The starting design is a 68-residue minibinder with three helices, modelled against a bacterial HTH hxlR-type domain-containing protein. Its first helix lies across a helical patch of the target and reaches the neighbouring strands, while its second helix sits against a proline-rich target loop.

Target: MTKKLDYEYCKAAPMLEWMGNKWALVVLLKVSENEPVRFNELYRTIPAISEKVLSQVLRQLYTDGILDRQLYPDVPPRVEYSVSDFGKTLLPHVKALINWGRENFDQIMSNRQKNQN

Starting binder: PLFSSPEELREWIREFRAMLYGFPDDPADREVLKSSFRSLAELAEAGNPDAKRFLREMRPFKDRFLNQ

The predicted pose of the binder on its target:
């Protein structure tokens, strides 16, 4: 039955959807390094990211339960992000993947040059 | 003054806008925001220029989640 194969692939789809944003894993790691962290603190640690993209990534990670968000009744109000207990189960895998990418950067770029002419 | 500099005011506005993009439908978050906005409104009524400016910058968003 084709539904069994589609079902197994489709169960990874939520993760694949947010991983398509090049900033998603970086934002998750930056939260993990600075938690609890405010939006503006994160924004300052990732110079190339736009305000809108950071907000979108944080929302995606919060919606999927990977990040926790705490709102405080300060004047003006204050929001802090942290990695959830569920998100902590993801962190080792993200770190391993990012480390592989960093360790193999030169090889990837060399292969890319060879195959582009 | 509510903020120590114009930069701090802009940072708080940025942070609040970012929260609204991920906007909570959680009633507890709504009550926290209502409490903060009531305090800001009181400060603005009393003449606080930072509170007036903050509320002016937040006008496009506040009606969406504060029941107007």
């Amino acid at each position: 039955m084709t539904k069994k194969l589609d079902y197994e692939y489709c169960k990874a789809a939520p993760m694949l959807e947010w991983m398509g944003n090049k900033w998603a894993l970086v934002v998750l790691l930056k939260v993990s390094e600075n938690e609890p962290v405010r939006f503006n603190e994160l924004y300052r640690t990732i110079p190339a990211i736009s305000e809108k993209v950071l907000s979108q990534v944080l929302r995606q990670l919060y919606t999927d339960g990977i990040l926790d968000r705490q709102l405080y009744p300060d004047v003006p109000p204050r929001v802090e992000y942290s990695v959830s207990d569920f998100g902590k189960t993801l962190l080792p895998h993200v770190k391993a993947l990012i480390n592989w990418g960093r360790e193999n950067f030169d090889q990837i770029m060399s292969n890319r040059q060879k195959n582009q002419n | 003054p509510l903020f120590s500099s114009p930069e701090e005011l802009r940072e708080w506005i940025r942070e609040f806008r970012a929260m609204l993009y991920g906007f909570p439908d959680d009633p507890a978050d709504r009550e926290v925001l209502k409490s903060s906005f009531r305090s800001l409104a009181e400060l603005a009524e009393a003449g606080n220029p930072d509170a007036k400016r903050f509320l002016r910058e937040m006008r496009p968003f506040k009606d969406r989640f504060l029941n107007q």

All structures and binding outcomes here come from computational prediction, not experiment. Mutations are always in the binder, and each design is built on and compared with the incumbent, the best design up to that point.

The first design carries Ser36→Lys and Ser39→Gln, and predicted affinity decreases relative to the start. In the binder's second helix, Ser36 hydrogen-bonds to the backbone of target Pro73 and Asp74, and Ser39 rests against target Val75. The variant has no reliable modelled placement, so its contacts can't be read. Longer side chains may simply not fit this close to the loop.

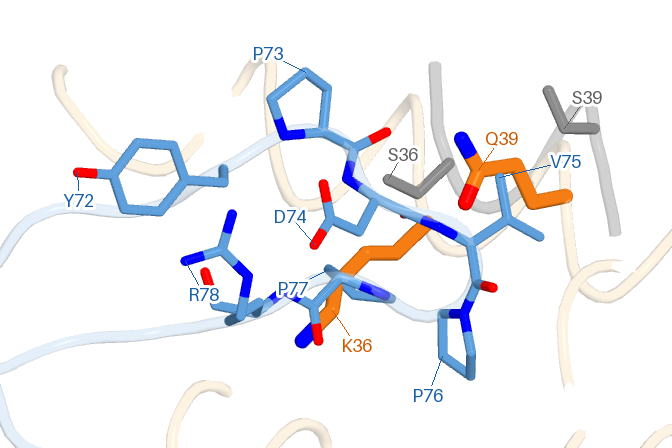
Ser36→Lys and Ser39→Gln laid onto the earlier pose beside target Pro73, Asp74 and Val75, with old side chains gray, new ones orange and target residues blue. These views use one predicted model apiece and draw its polar contacts as dashes; a bond that most other predictions lack is treated as absent in the text.

Glu15→Asp with Asp29→Ile is predicted to be favorable for binding. In the first helix, the shorter Asp15 keeps the salt bridge to target Arg38 and the hydrogen bond to Asn40, and now also bonds to that asparagine's backbone. In the second, Ile29 gives up a salt bridge to target Arg69 and lies against Arg69 and Leu71. An arginine's stem is greasy enough to make that a reasonable trade. Either mutation could be responsible, and both go into the new incumbent.

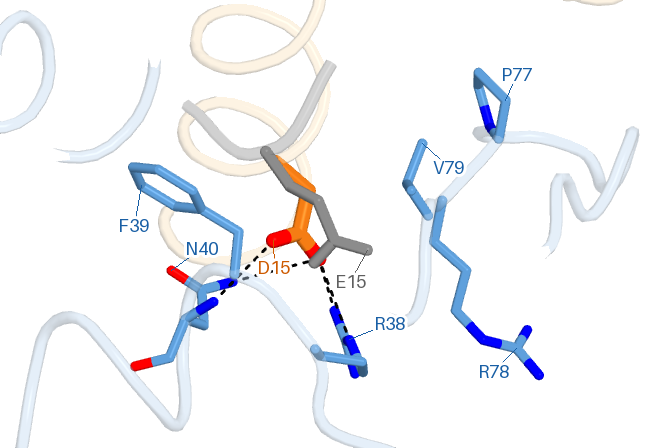
Glu15→Asp near target Arg38, Phe39 and Asn40.

Swapping in Phe3→Ala and Leu43→His is expected to leave a weaker binder. Phe3, in the binder's opening loop, covers target Pro76, and Leu43 grazes target Val75. Neither replacement holds a contact, and binder Trp12 also slips off target Arg38 and Arg78. Losing nonpolar cover around the loop is the likely cost.

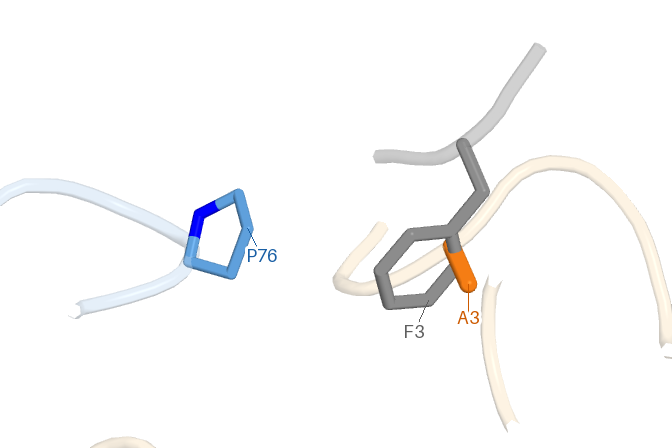
Phe3→Ala beside target Pro76.

For Glu11→Asp with Ala18→Gly, both in the first helix, the computation gives tighter binding. Asp11 retains the salt bridge to target Arg44 and still hydrogen-bonds to Asn40. Gly18 loses the alanine's contact with target Phe39 but keeps its backbone hydrogen bond to Ser55. Smaller residues might let the helix settle closer, though the contacts show no clear gain. The pair is carried forward.

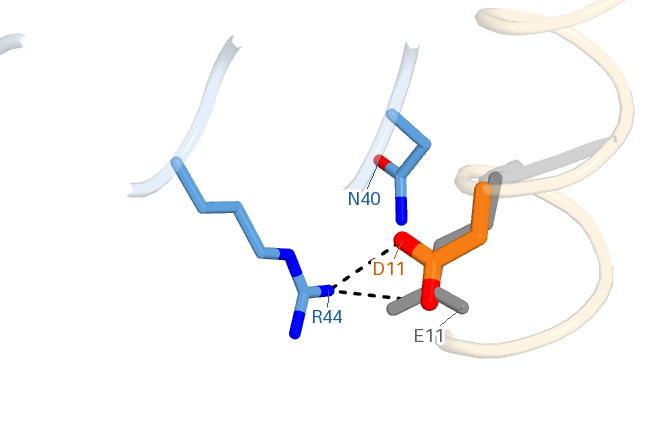
Glu11→Asp with target Asn40 and Arg44.

Phe23→Thr with Ala28→Val likely makes a far poorer binder than the incumbent. At the end of the first helix, Phe23 nestles against target Arg59, Tyr62 and Tyr81, a good setting for an aromatic ring. Thr23 reaches none of them and meets target Arg69 instead. Position 28, in the second helix, is marginal to the interface before and after, so I suspect the missing ring.

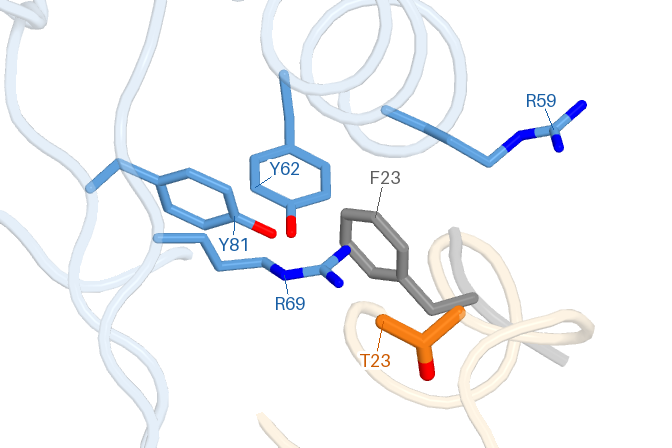
Phe23→Thr among target Arg59, Tyr62, Arg69 and Tyr81.

With Met19→Tyr, modelled affinity decreases. Met19 extends from the first helix over target Pro77, Arg78 and Val79. Tyrosine gains a hydrogen bond to the Val79 backbone but loses the proline and arginine, and binder Phe54 comes off target Pro76. A flexible chain apparently fits this surface better than a rigid ring, even one that adds a hydrogen bond.

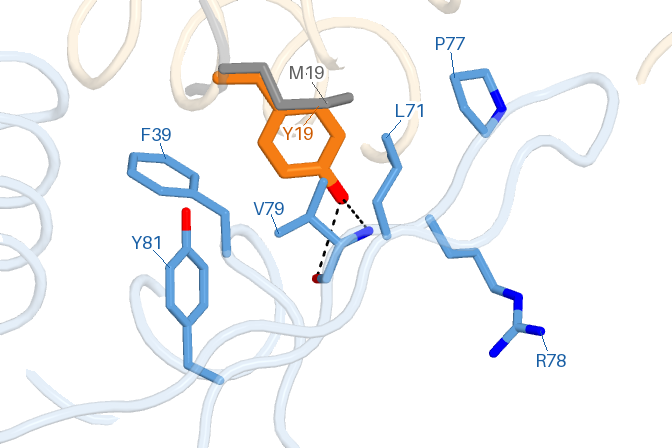
Met19→Tyr near target Pro77, Arg78 and Val79.

Phe16→Tyr with Arg17→Phe, again in the first helix, is predicted to be strongly unfavorable. Tyr16 keeps the contact with target Pro77 and adds Pro76. Phe17 still lies against target Glu51, but it cannot replace the arginine's salt bridge. The bond from binder Gly18 to target Ser55 also goes. Leaving the glutamate with a nonpolar neighbour is a plausible cause, although extra bulk at 16 may contribute.

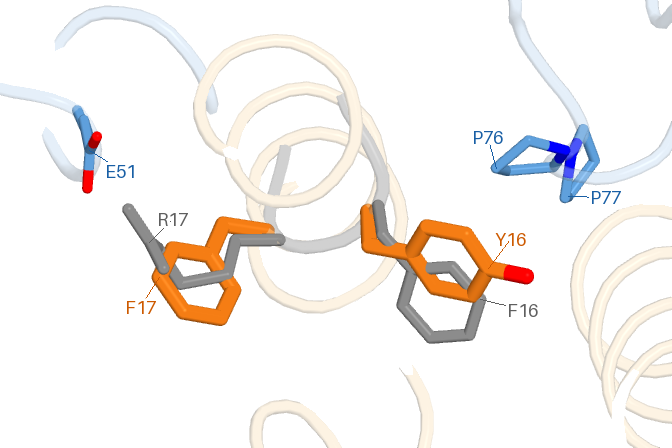
Phe16→Tyr and Arg17→Phe with target Glu51, Pro76 and Pro77.

Introducing Phe23→Met and Ala28→Val should leave a much weaker binder, by the prediction. The variant can't be placed on the target with any certainty, so there are no new contacts to compare. Methionine is hydrophobic, but it may lack the flat face needed against target Arg59, Tyr62 and Tyr81. Val28 remains a possible culprit too.

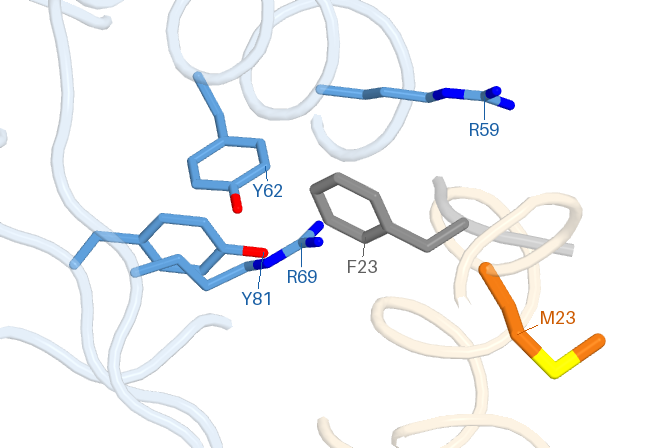
Phe23→Met with target Arg59, Tyr62 and Tyr81.

Phe23→Ser with Ala28→Thr is computed to give far weaker binding. Ser23 hydrogen-bonds to target Arg69 but abandons the phenylalanine's site, while Thr28 only brushes target Leu71. Small polar and flexible nonpolar replacements have now both fared badly. That points to the ring, with the caveat that position 28 changed each time.

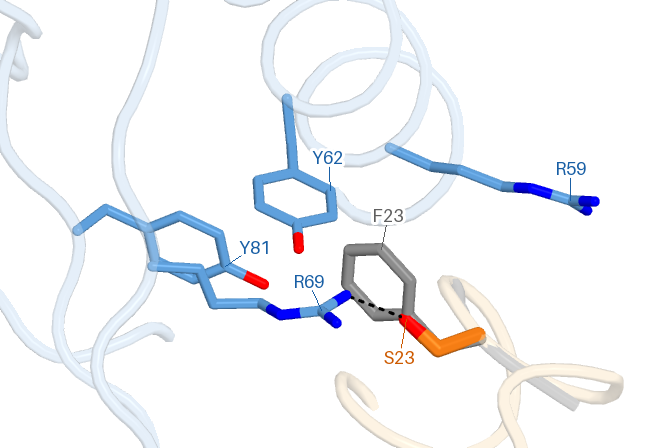
Phe23→Ser near target Arg59, Tyr62, Arg69 and Tyr81.

Trp12→Tyr is likely on par with the incumbent. This first-helix tryptophan spans target Arg38, Pro76, Pro77 and Arg78, whereas tyrosine keeps only Arg38 and Pro76. Binder Ser36 also loses its bond to the backbone of target Asp74. Those lost contacts seem to matter little, and the incumbent stays.

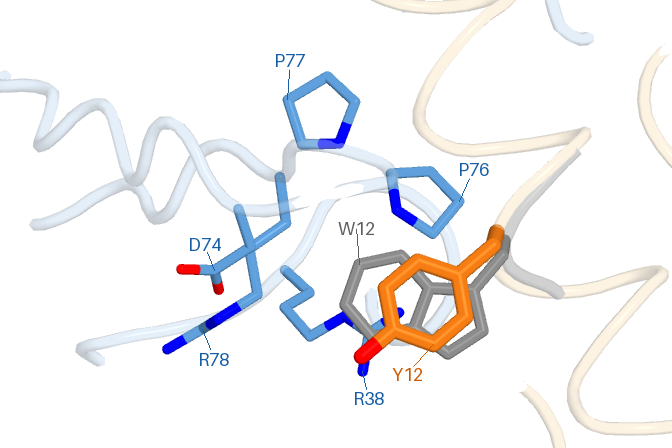
Trp12→Tyr with target Arg38, Pro76, Pro77 and Arg78.

When Trp12→Tyr comes with Pro24→Ser, predicted affinity increases. Tyr12 sits as it did alone, so the difference traces to position 24, in the loop after the first helix. The proline only skims target Arg59, and the serine has no lasting contact. Its neighbours gain, however: binder Gly22 makes a backbone hydrogen bond to target Ser55, and binder Asp25 forms a salt bridge with Arg59. Removing the proline probably frees the loop to adjust. This design becomes the incumbent.

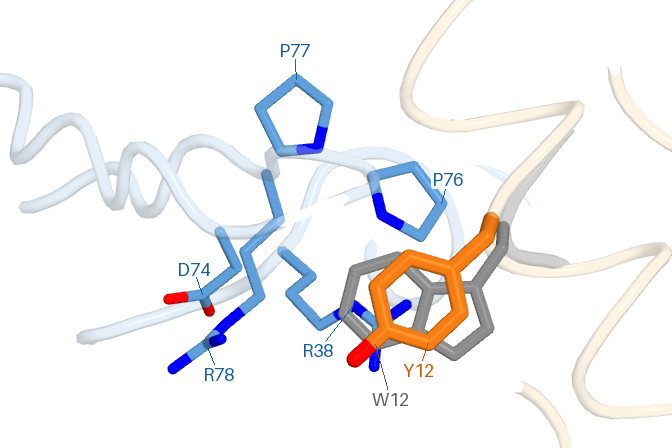
Trp12→Tyr beside target Arg38, Pro76 and Pro77.

Phe16→Met with Phe54→Trp is unfavorable for binding in the model. Met16 still touches target Pro77, and Trp54, in the third helix, still touches target Pro76. The bond from binder Gly22 to target Ser55 disappears, which hints at a shift in seating, but these contacts don't show which mutation causes it.

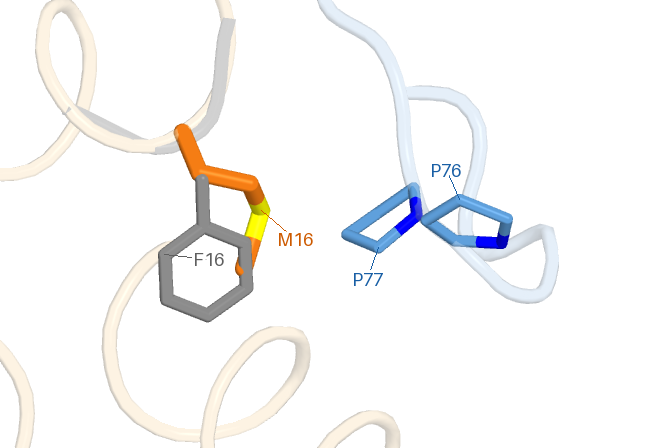
Phe16→Met next to target Pro76 and Pro77.

Putting in Gly18→Tyr and Leu43→Ile is predicted to leave a far weaker binder. No trustworthy bound arrangement emerges. Gly18 is where the binder's backbone comes close enough to bond with target Ser55, so a tyrosine could well wedge the helices apart. The conservative change near target Val75 seems a less likely cause, though it isn't tested separately.

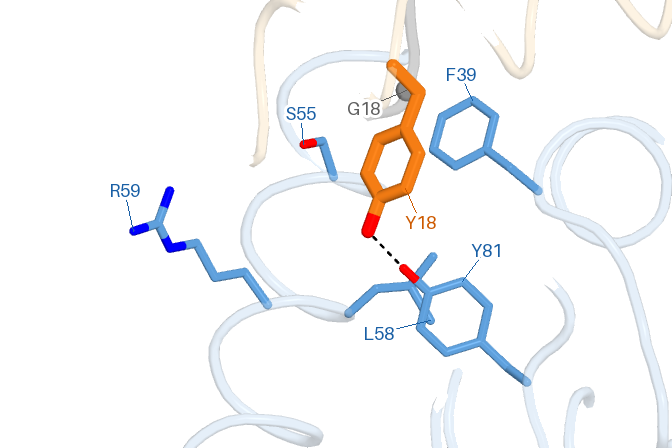
Gly18→Tyr with target Phe39, Ser55, Leu58 and Arg59.

Phe16→Met on its own is computed to tighten binding. Both side chains contact target Pro77, so the contacts don't explain the gain; methionine may just mould to the proline more easily. This also implicates Trp54 in the earlier pair's decline, perhaps because it is too bulky. Met16 joins the incumbent.

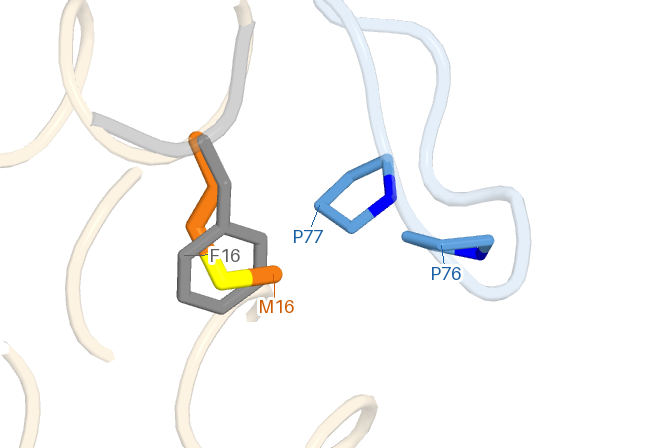
Phe16→Met with target Pro76 and Pro77.

Ala41→Ile with Arg64→Ala likely binds about as well as the incumbent. Position 41, in the second helix, makes no sustained target contact either way. Ala64 removes a third-helix positive charge near target Lys52, but any repulsion there seems too slight to matter. Neither mutation is kept.

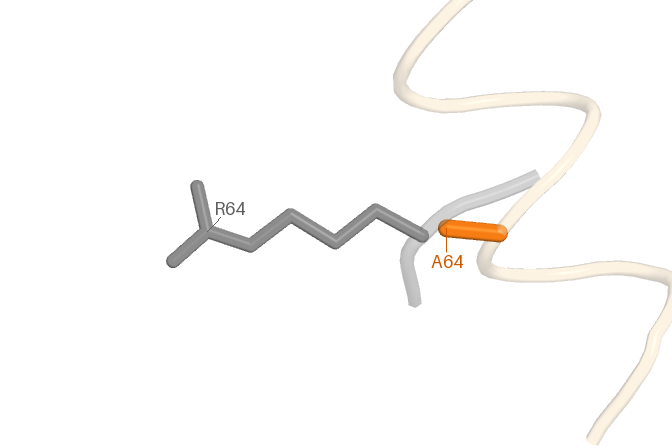
Arg64→Ala, with no target residue close enough to be drawn.

After Asp11→His and Tyr12→Leu, predicted affinity falls sharply. His11 offers target Arg44 a hydrogen bond in place of a salt bridge. Leu12 stays on target Pro76 but no longer reaches Arg38. Both changes plausibly loosen the hold on the target's arginines, and their effects can't be separated.

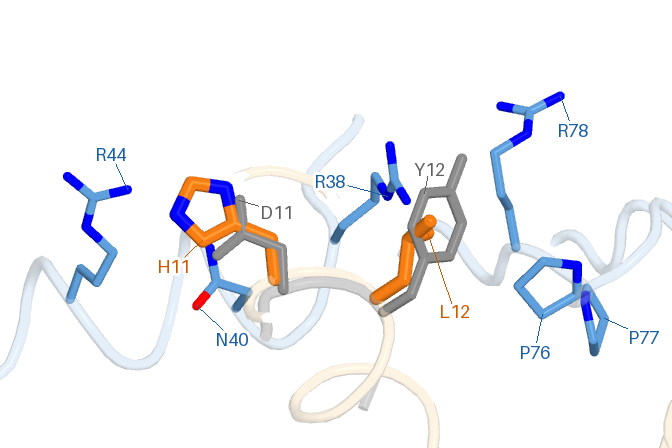
Asp11→His and Tyr12→Leu near target Arg38, Asn40, Arg44 and Pro76.

Asp11→Tyr with Ile29→Val is predicted to be unfavorable. Tyr11 lies against target Arg44 and hydrogen-bonds to it, but again the charge pairing is gone. The shorter Val29 keeps target Leu71 and loses Arg69, while binder Val32 loses Leu71. Either the missing acid or the thinner packing could explain the decline, and the incumbent stands.

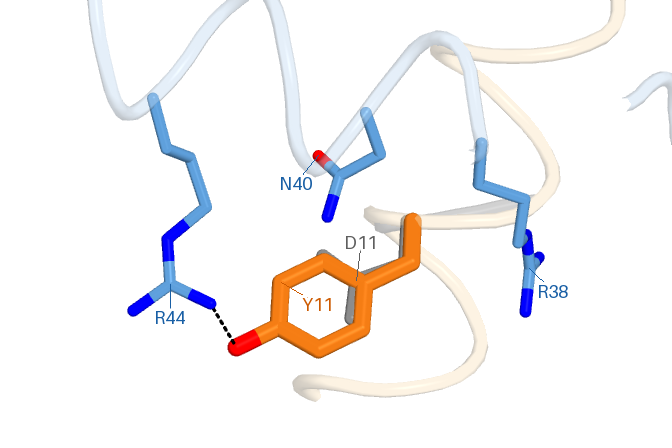
Asp11→Tyr with target Arg38, Asn40 and Arg44.

The best design overall is therefore the one that took Phe16→Met alone, on top of Glu11→Asp, Trp12→Tyr, Glu15→Asp, Ala18→Gly, Pro24→Ser and Asp29→Ile. It is predicted to bind far better than the start, with a confidently modelled interface.

Final binder: PLFSSPEELRDYIRDMRGMLYGFSDDPAIREVLKSSFRSLAELAEAGNPDAKRFLREMRPFKDRFLNQ

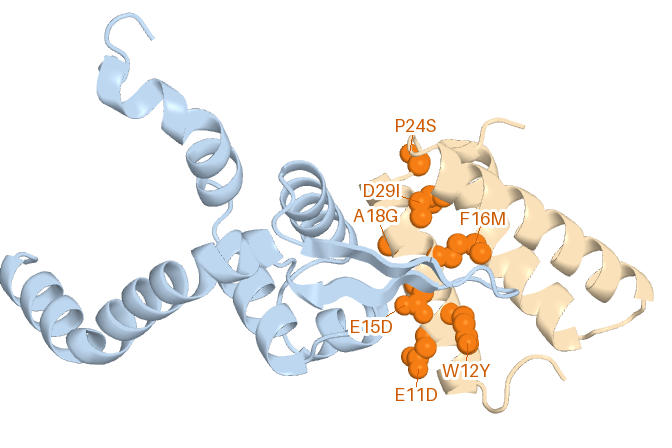
The final complex, with the target pale blue, the binder pale orange and side chains that differ from the start shown as orange spheres.

For this target, the predictions favor a first helix with well-matched charges: short acids at binder positions 11 and 15 facing target Arg44, Asn40 and Arg38, and arginines at 14 and 17 facing target Glu51. They favor an aromatic at 12, glycine at 18 by target Ser55, and phenylalanine at 23 against target Arg59, Tyr62 and Tyr81. In the following binder loop, serine does better than proline at 24, and Asp25 and Asp26 pair with target Arg59 and Arg69.

The target's strands and proline-rich loop appear to want nonpolar cover of the right size, supplied by binder Met16, Met19, Ile29, Phe3 and Phe54, with small residues at 36 and 39. Avoid adding bulk at 18, 19, 36, 39 or 54, removing the ring at 23, or neutralizing 11 or 17, bearing in mind that most of these warnings rest on paired mutations. In these models, a new hydrogen bond is a poor trade for a salt bridge or a well-fitted nonpolar contact.